# Shaping a nanobody against UPF0102 protein CSA52_01955

A loop tryptophan marks one side of a binding site on UPF0102 protein CSA52_01955, from Pseudomonadota. Around it lie helix, strand and loop residues that face a 115-residue nanobody. All structures here are computed, and so is every verdict on whether binding rises, falls or holds.

Target (possibly one domain of the protein): MRRKGQEAEGIAESFLIEAGLSPIKRNYYCKCGEIDLIMSDKESLVFVEVRFRNNTDHGTPLESITSSKQRKIIRAAKNYLTRYHLWDRQCRIDAIGIDKKKDGSLHFDWQKNAICE

Starting nanobody: EVQLVESGGGLVQAGESLRLSCAASGSLGRNYQAGWYRQPPGKQREGVAAIVFRDDTIYAESVKGRFAISKANAKNTVYLQMNSLRPEDTAVYYCKVARRGDQYWGQGTQVTVSS

Predicted starting complex, target first:
């Protein structure tokens, strides 16, 4: 669990960098919640929830995130925007699922604006 | 291209309320960010309130509990309700909308709060 969570975040970050995003921060923590990855997509600030999914998981990455978890992610994102005075930046919250196939390769399911759309 | 027109500013006494409106010339949909900014006399523009993601609000500490930002998507309008106004709230207030890498600003509306 702990080891896979850290590996999953690094894997997701590398995938997103290859897709053109720039890294800003991992594991942003505040009293109200946490953000797995904070990235930049040109002028937009992107808050990313990373889900390492087993074959038993179905549906989109957003569908695997509870309403309680979604609220915590939103609160942490708002905390970040306030703390660093980033209100004038466009922002979104993405979810990315990582599925490990039988041959050991990885499949990525990236939902942009997952919590806000 | 979207045009934003602010209205509702004016001269009021401390303790009174004003409601600012920001009307868009075209449809904004529901997936946009909105904000109110202000420029006090002789100072830099500062953020007042914002709607981020779909409907989440952020406020400057100086206006928390007194101001409320909202949007009426059917009317393509963003509002700022300003209660318990203080002389320090005197500023030109600007509306901003951001969507898909584009951002739009209104022309500004003056709010003056006298003692």

Numbering runs sequentially along each chain, without an antibody scheme. Every substitution is in the binder, and each variant is built from and compared with the reference, the best design so far.

## F to L at position 53

Binder F53, in CDR2, packs against target F47, A77, C91, R92, I93 and C116. Should leucine here be expected to bind worse than the reference?

Prediction: Yes, far worse.

No reliable pose emerges. Leucine is hydrophobic but smaller, and probably cannot fill the space as a flat ring does.

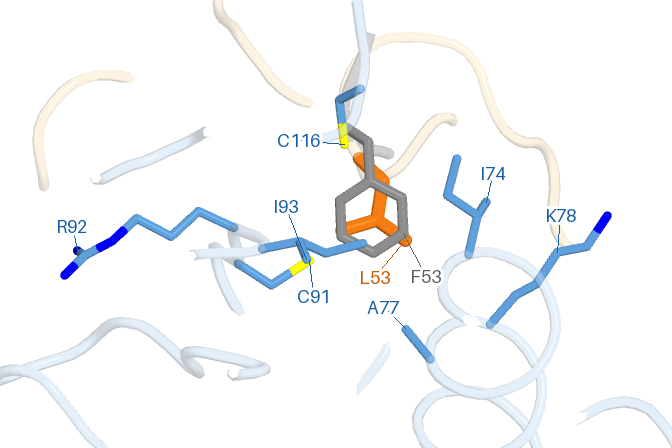
F to L at position 53 near target A77, C91 and I93, with the old side chain gray, the new one orange and target residues blue. Here and below, any dashes link polar atoms that lie close in one sampled model; the text counts only contacts that most of the models share.

## K to I at position 96 and D to E at position 102

In CDR3, K96 hydrogen-bonds to the backbone of target D88, while the backbone of D102 bonds to target Q90. True or false: isoleucine and glutamate would cost predicted binding.

Prediction: True, a great deal is lost.

The complex cannot be placed with confidence. Isoleucine cannot donate lysine's hydrogen bond, a plausible cause, though neither substitution is tested alone.

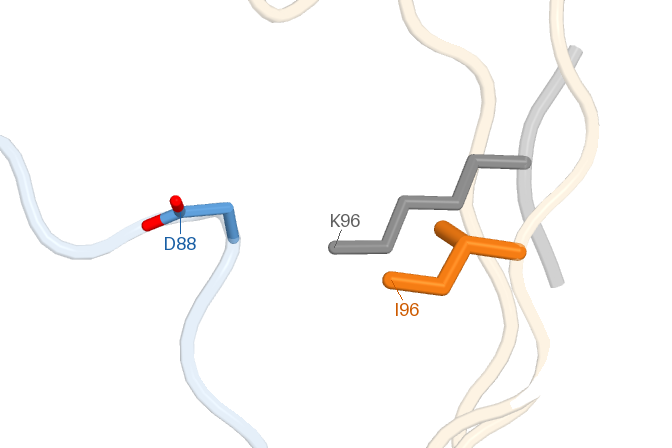
K to I at position 96 beside target D88.

## F to Y at position 53 and K to D at position 96

Binder F53 occupies a largely hydrophobic patch, and K96 bonds to the target's D88 backbone. Are tyrosine and aspartate predicted to be enhancing, neutral or detrimental?

Prediction: Strongly detrimental.

The pose is uncertain. Either could be responsible: tyrosine brings a hydroxyl into the patch, and aspartate puts negative charge near target D88.

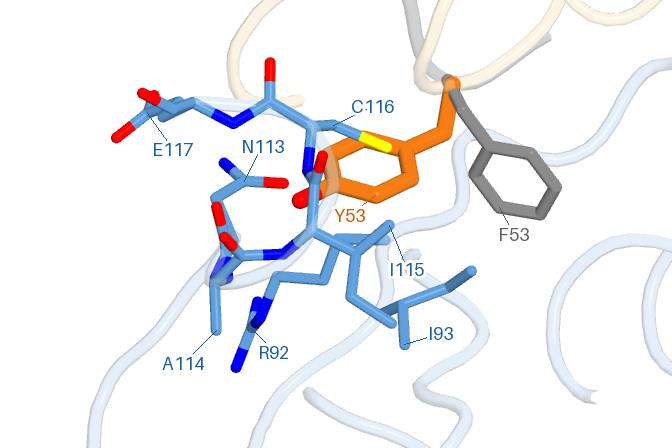
F to Y at position 53, overlaid on the earlier pose near target R92, I93 and I115.

## D to Q at position 56 and I to Q at position 58

In CDR2, D56 rests against target I74 and K78, and I58 against target K78, L81 and W87. Are two glutamines a good or bad idea for modelled binding?

Prediction: A bad idea; it drops sharply.

No trustworthy arrangement results. A polar amide may suit L81 and W87 poorly, but the two effects cannot be separated.

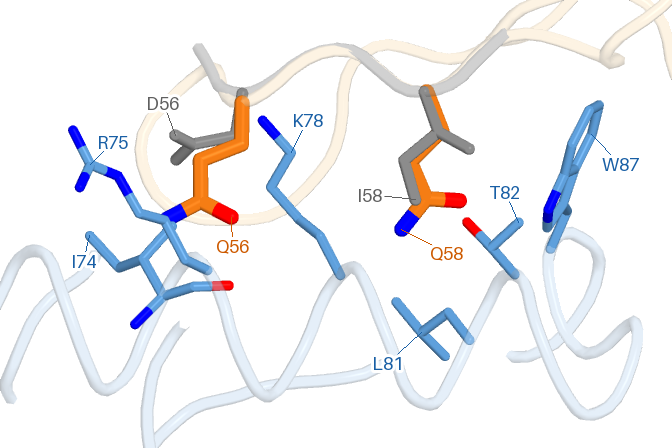
Glutamines at positions 56 and 58, overlaid on the earlier pose near target I74, K78, L81 and W87.

## F to M at position 53

Binder F53 spans target helix residue A77 and strand residues including C91 and I93. Should methionine be expected to bind worse?

Prediction: Yes, much worse.

The model settles on no dependable pose. Taken with leucine, this suggests that hydrophobicity is not enough without the ring's shape.

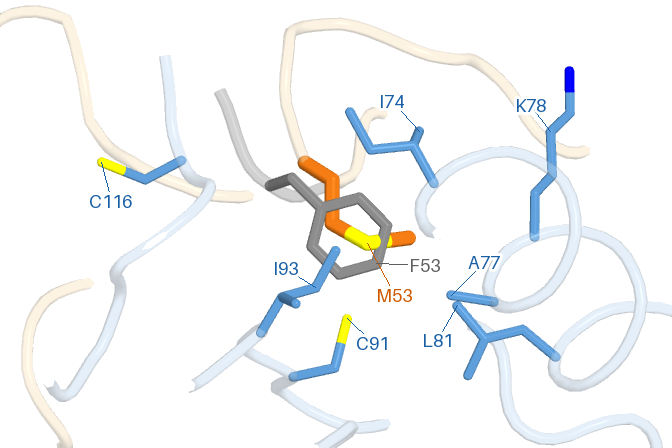
F to M at position 53 among target A77, L81, C91 and I93.

## R to G at position 54 and G to D at position 101

Binder R54, in CDR2, only grazes target C116 and E117. In CDR3, the backbone of G101 bonds to target Q90. True or false: glycine at 54 and aspartate at 101 would cost predicted binding.

Prediction: False; binding improves, and this variant becomes the reference.

G54 still grazes the same residues, while D101 gives up the bond and just brushes target K42 and Q90. Binder Q33 loses its packing on Q90, but F53 gains target L81 and a backbone-to-backbone hydrogen bond with target E117. Glycine's flexibility may let CDR2 settle, although the gain belongs to the pair.

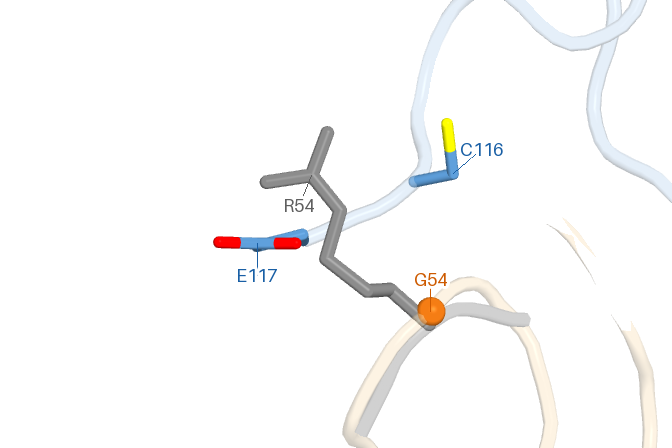
R to G at position 54 beside target C116 and E117.

## F to G at position 53 and T to S at position 57

Binder F53 now combines its packing with the bond to target E117, and the backbone of T57 bonds to target K78. How would glycine and serine be classed for predicted affinity?

Prediction: Highly detrimental.

No convincing pose is found. Removing the whole ring seems the likelier cause, since serine keeps threonine's backbone and hydroxyl.

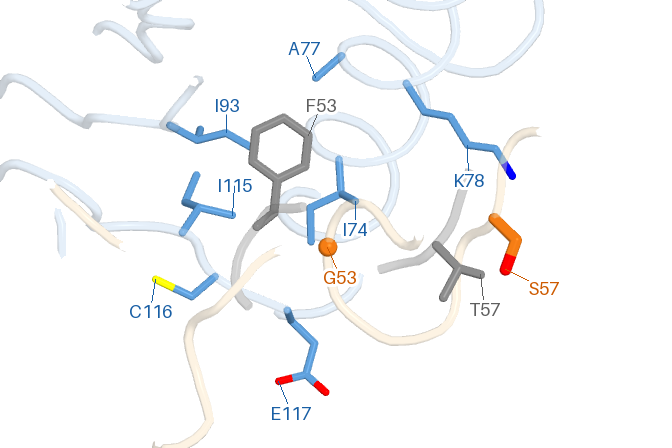
F to G at position 53 and T to S at position 57, with target A77, K78 and I93.

## G to R at position 54 and D to N at position 56

Binder G54 lies at the fringe of target C116 and E117. D56 packs on target I74 and K78, forming a salt bridge with the latter. Are arginine and asparagine a good or bad idea for modelled binding?

Prediction: Neither; it holds about steady, and the reference stays.

R54 packs on C116 and E117, and binder F53 picks up C116. N56 keeps the packing without the salt bridge. Both substitutions may be mild, or they may offset each other.

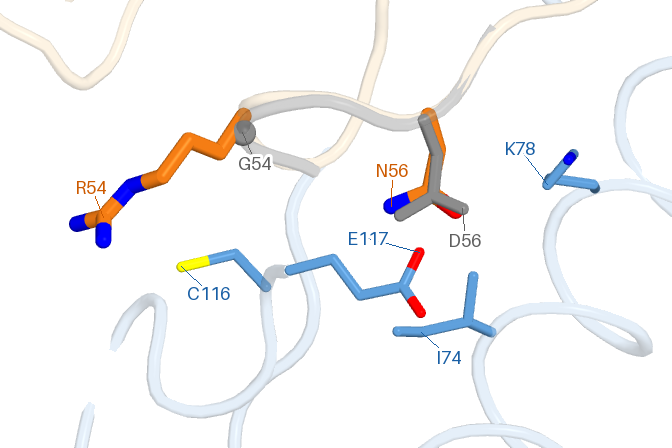
G to R at position 54 and D to N at position 56, with target I74, K78, C116 and E117.

## F to Y at position 53 and A to N at position 98

Binder F53 sits in its hydrophobic patch, while A98, in CDR3, touches target Q90. Should tyrosine and asparagine be expected to bind worse?

Prediction: Yes, by a wide margin.

The pose is unreliable. Tyrosine appears in both this and an earlier weakened variant, which casts suspicion on it without clearing asparagine.

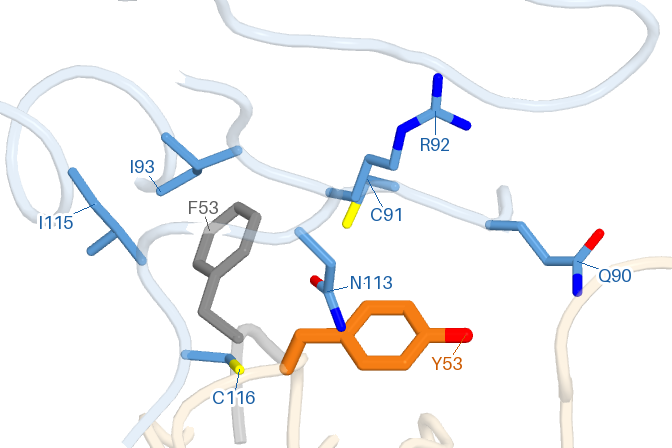
F to Y at position 53, overlaid on the earlier pose near target C91, R92 and I93.

## F to Y at position 53

The ring of binder F53 contacts target F47, A77, L81 and I93, among others. True or false: adding only a hydroxyl would cost predicted binding.

Prediction: True, and the loss is large.

Tyrosine alone leaves no credible pose. The patch probably lacks room or a bonding partner for the hydroxyl. That could account for both earlier tyrosine variants, leaving their other substitutions unjudged.

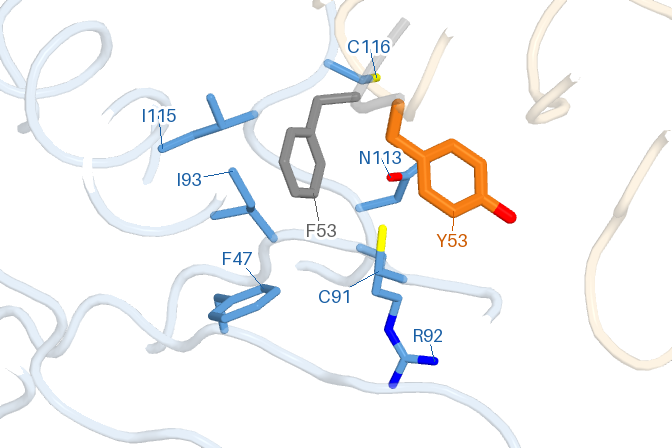
F to Y at position 53, overlaid on the earlier pose near target F47, I93 and I115.

## D to Q at position 56

Binder D56 lies against target I74 and pairs with the charge of K78. Is glutamine predicted to be enhancing, neutral or detrimental?

Prediction: Enhancing; this variant becomes the reference.

Q56 keeps I74 but loses the salt bridge, and binder F53 loses target L81. These contacts do not explain the gain, though a neutral side chain may be easier to bury beside isoleucine.

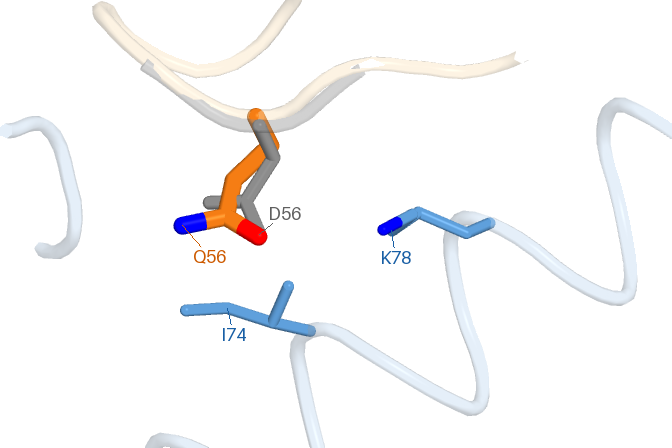
D to Q at position 56 beside target I74 and K78.

## G to K at position 54 and D to Y at position 101

Binder G54 skims target C116 and E117, and D101 skims target K42 and Q90. Are lysine and tyrosine a good or bad idea for modelled binding?

Prediction: A bad idea; it falls steeply.

No firm pose remains. Both substitutions add bulk at lightly contacting positions, and either might disturb its loop.

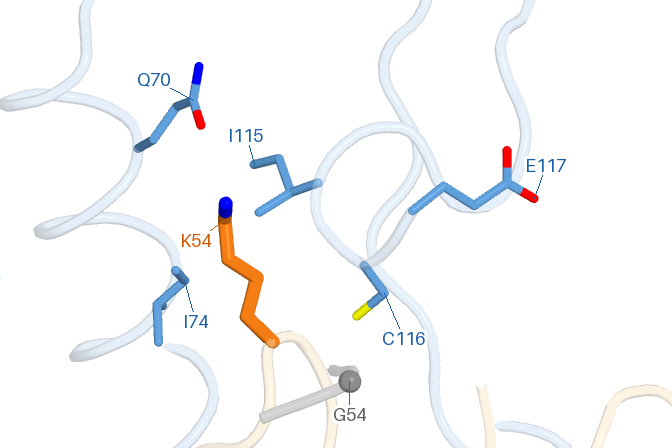
G to K at position 54 near target I74, C116 and E117.

## G to M at position 54

Binder G54 has little contact with nearby target C116 and E117. Should methionine be expected to bind worse?

Prediction: Yes, far worse.

The placement becomes uncertain. Because arginine has been accommodated here, simple lack of room is an unlikely explanation. This version of CDR2 may instead depend on glycine's backbone freedom.

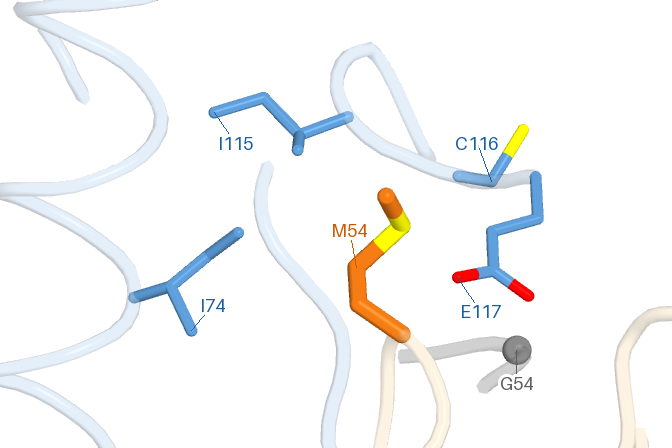
G to M at position 54 near target I74, C116 and E117.

## G to R at position 54 and D to G at position 101

Binder G54 and D101 make only glancing contacts, with target C116 and E117 and with K42 and Q90 respectively. True or false: restoring the starting residues would cost predicted binding.

Prediction: True, heavily.

R54 hydrogen-bonds to target Q70 and packs on I74 and E117, G101 regains its bond to target Q90, and F53 regains target L81. However, binder F53 loses its backbone bond with E117, and Q33 its bond to the target's R89 backbone. Those losses may outweigh the additions. This variant is the start plus Q56, so glutamine's benefit may depend on its surroundings.

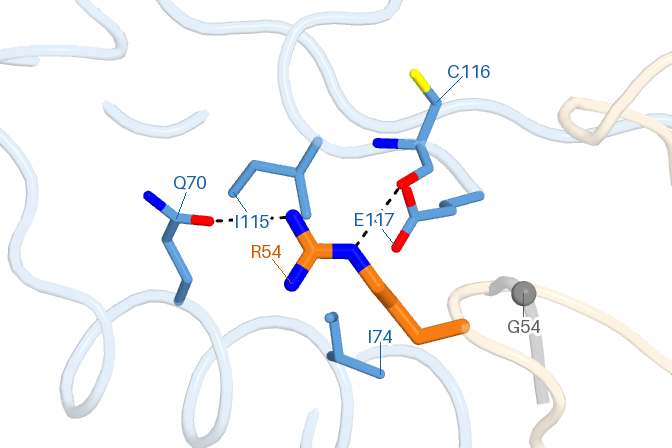
G to R at position 54, with the old binder overlaid on the new pose near target Q70, I74 and E117.

## A to F at position 98

Binder A98 touches only Q90 in the target loop. How would phenylalanine be classed for predicted affinity?

Prediction: Enhancing; this variant becomes the reference.

F98 stretches across target D88, R89 and Q90. Binder N31 also gains packing on target C116, Q33 on Q90, and F53 on L81. Even polar loops offer backbone and side-chain carbons, and covering them with a ring probably steadies the wider interface.

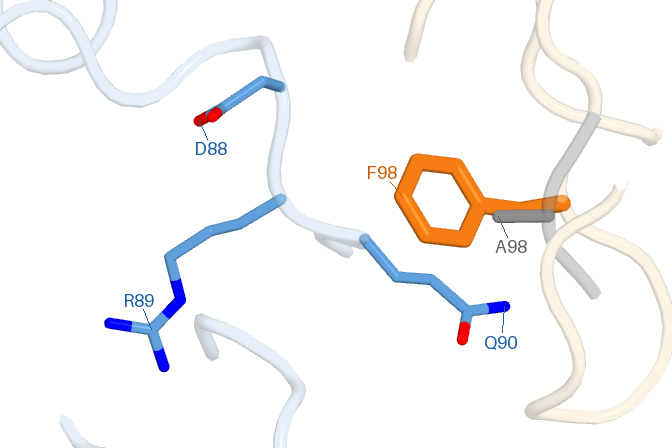
A to F at position 98 against target D88, R89 and Q90.

## I to L at position 58

Binder I58 nestles against target K78, L81 and W87. Is leucine a good or bad idea for modelled binding?

Prediction: Neither; it is essentially unchanged, and I58 stays.

L58 meets the same partners, suggesting that hydrophobic bulk matters more here than branching.

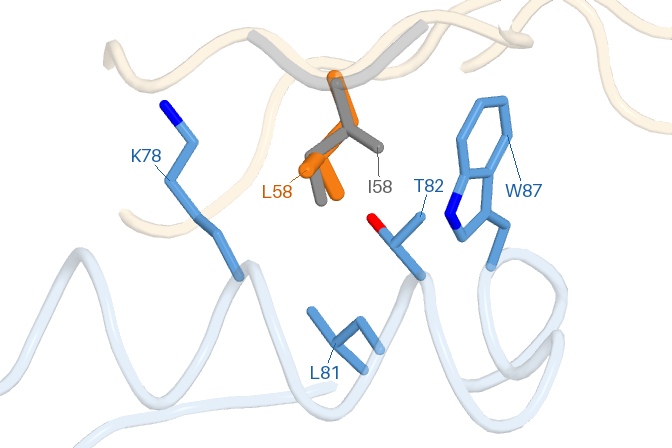
I to L at position 58 beside target K78, L81 and W87.

## G to R at position 54

Binder G54 sits just within reach of target C116 and E117. Should arginine alone be expected to bind worse?

Prediction: Yes, worse, so G54 stays.

R54 packs on C116, but binder F53 loses its backbone bond with E117. That bond survives in the neutral variant with R54 and N56, so arginine's cost may depend on whether the surrounding loop can preserve it.

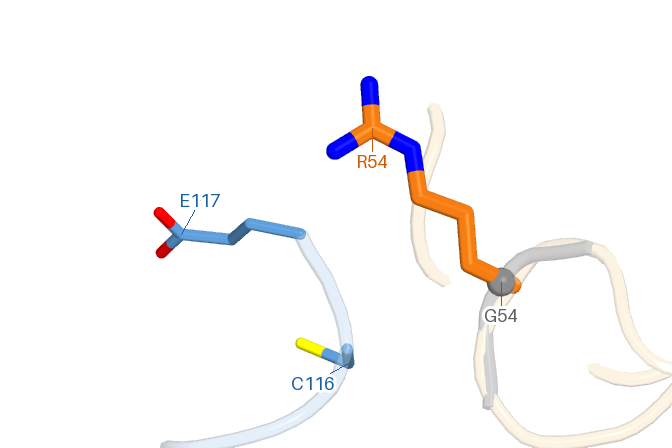
G to R at position 54 beside target C116 and E117.

## T to S at position 57

Binder T57 bonds to target K78 through its own backbone. True or false: serine would cost predicted binding.

Prediction: False; binding is about the same, and T57 stays.

S57 keeps the bond, which apparently does not need threonine's methyl group. This supports attributing the earlier paired loss to glycine at 53.

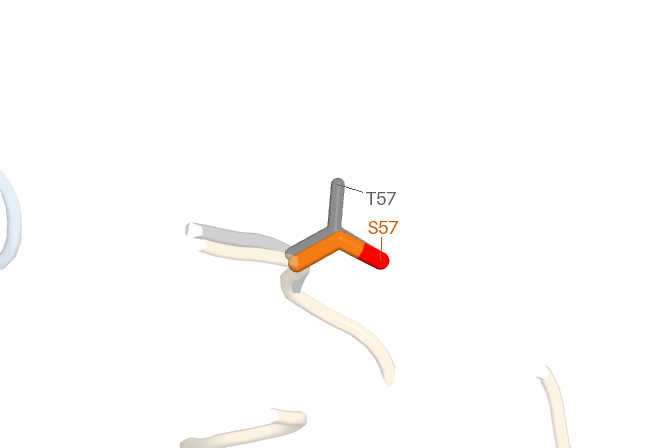
T to S at position 57, with no target residue close enough to be drawn.

## The resulting design

The best design carries R to G at position 54, D to Q at position 56, A to F at position 98 and G to D at position 101. It is predicted to bind far better than the start, with a confidently modelled interface.

Final nanobody: EVQLVESGGGLVQAGESLRLSCAASGSLGRNYQAGWYRQPPGKQREGVAAIVFGDQTIYAESVKGRFAISKANAKNTVYLQMNSLRPEDTAVYYCKVFRRDDQYWGQGTQVTVSS

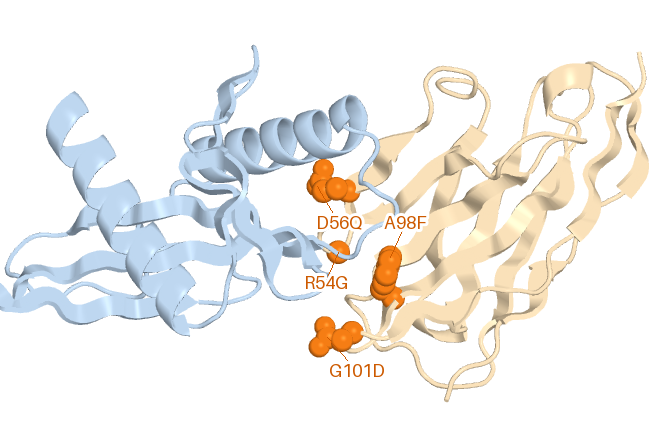
The whole final complex, with the target pale blue, the binder pale orange and side chains that differ from the start as orange spheres.

## What this target wants

The predictions favor phenylalanine at binder position 53, set against target F47, A77, L81, C91, R92 and I93, with its backbone bonded to E117. Glycine suits position 54, alongside aspartate at 101, whose own contribution is not isolated. With that pair in place, glutamine at 56 is preferred to aspartate beside target I74 and K78.

They also favor isoleucine or leucine at 58 against target L81 and W87, and phenylalanine at 98 across the D88 to Q90 loop. Position 57 accepts threonine or serine. Binder Q33 and K96 bond to the target backbone and seem worth keeping, although Q33 is never varied and K96 never alone.

The models argue against leucine, methionine or tyrosine at 53, against methionine or arginine at 54 in the improved CDR2, and against gaining side-chain contacts at the expense of backbone hydrogen bonds.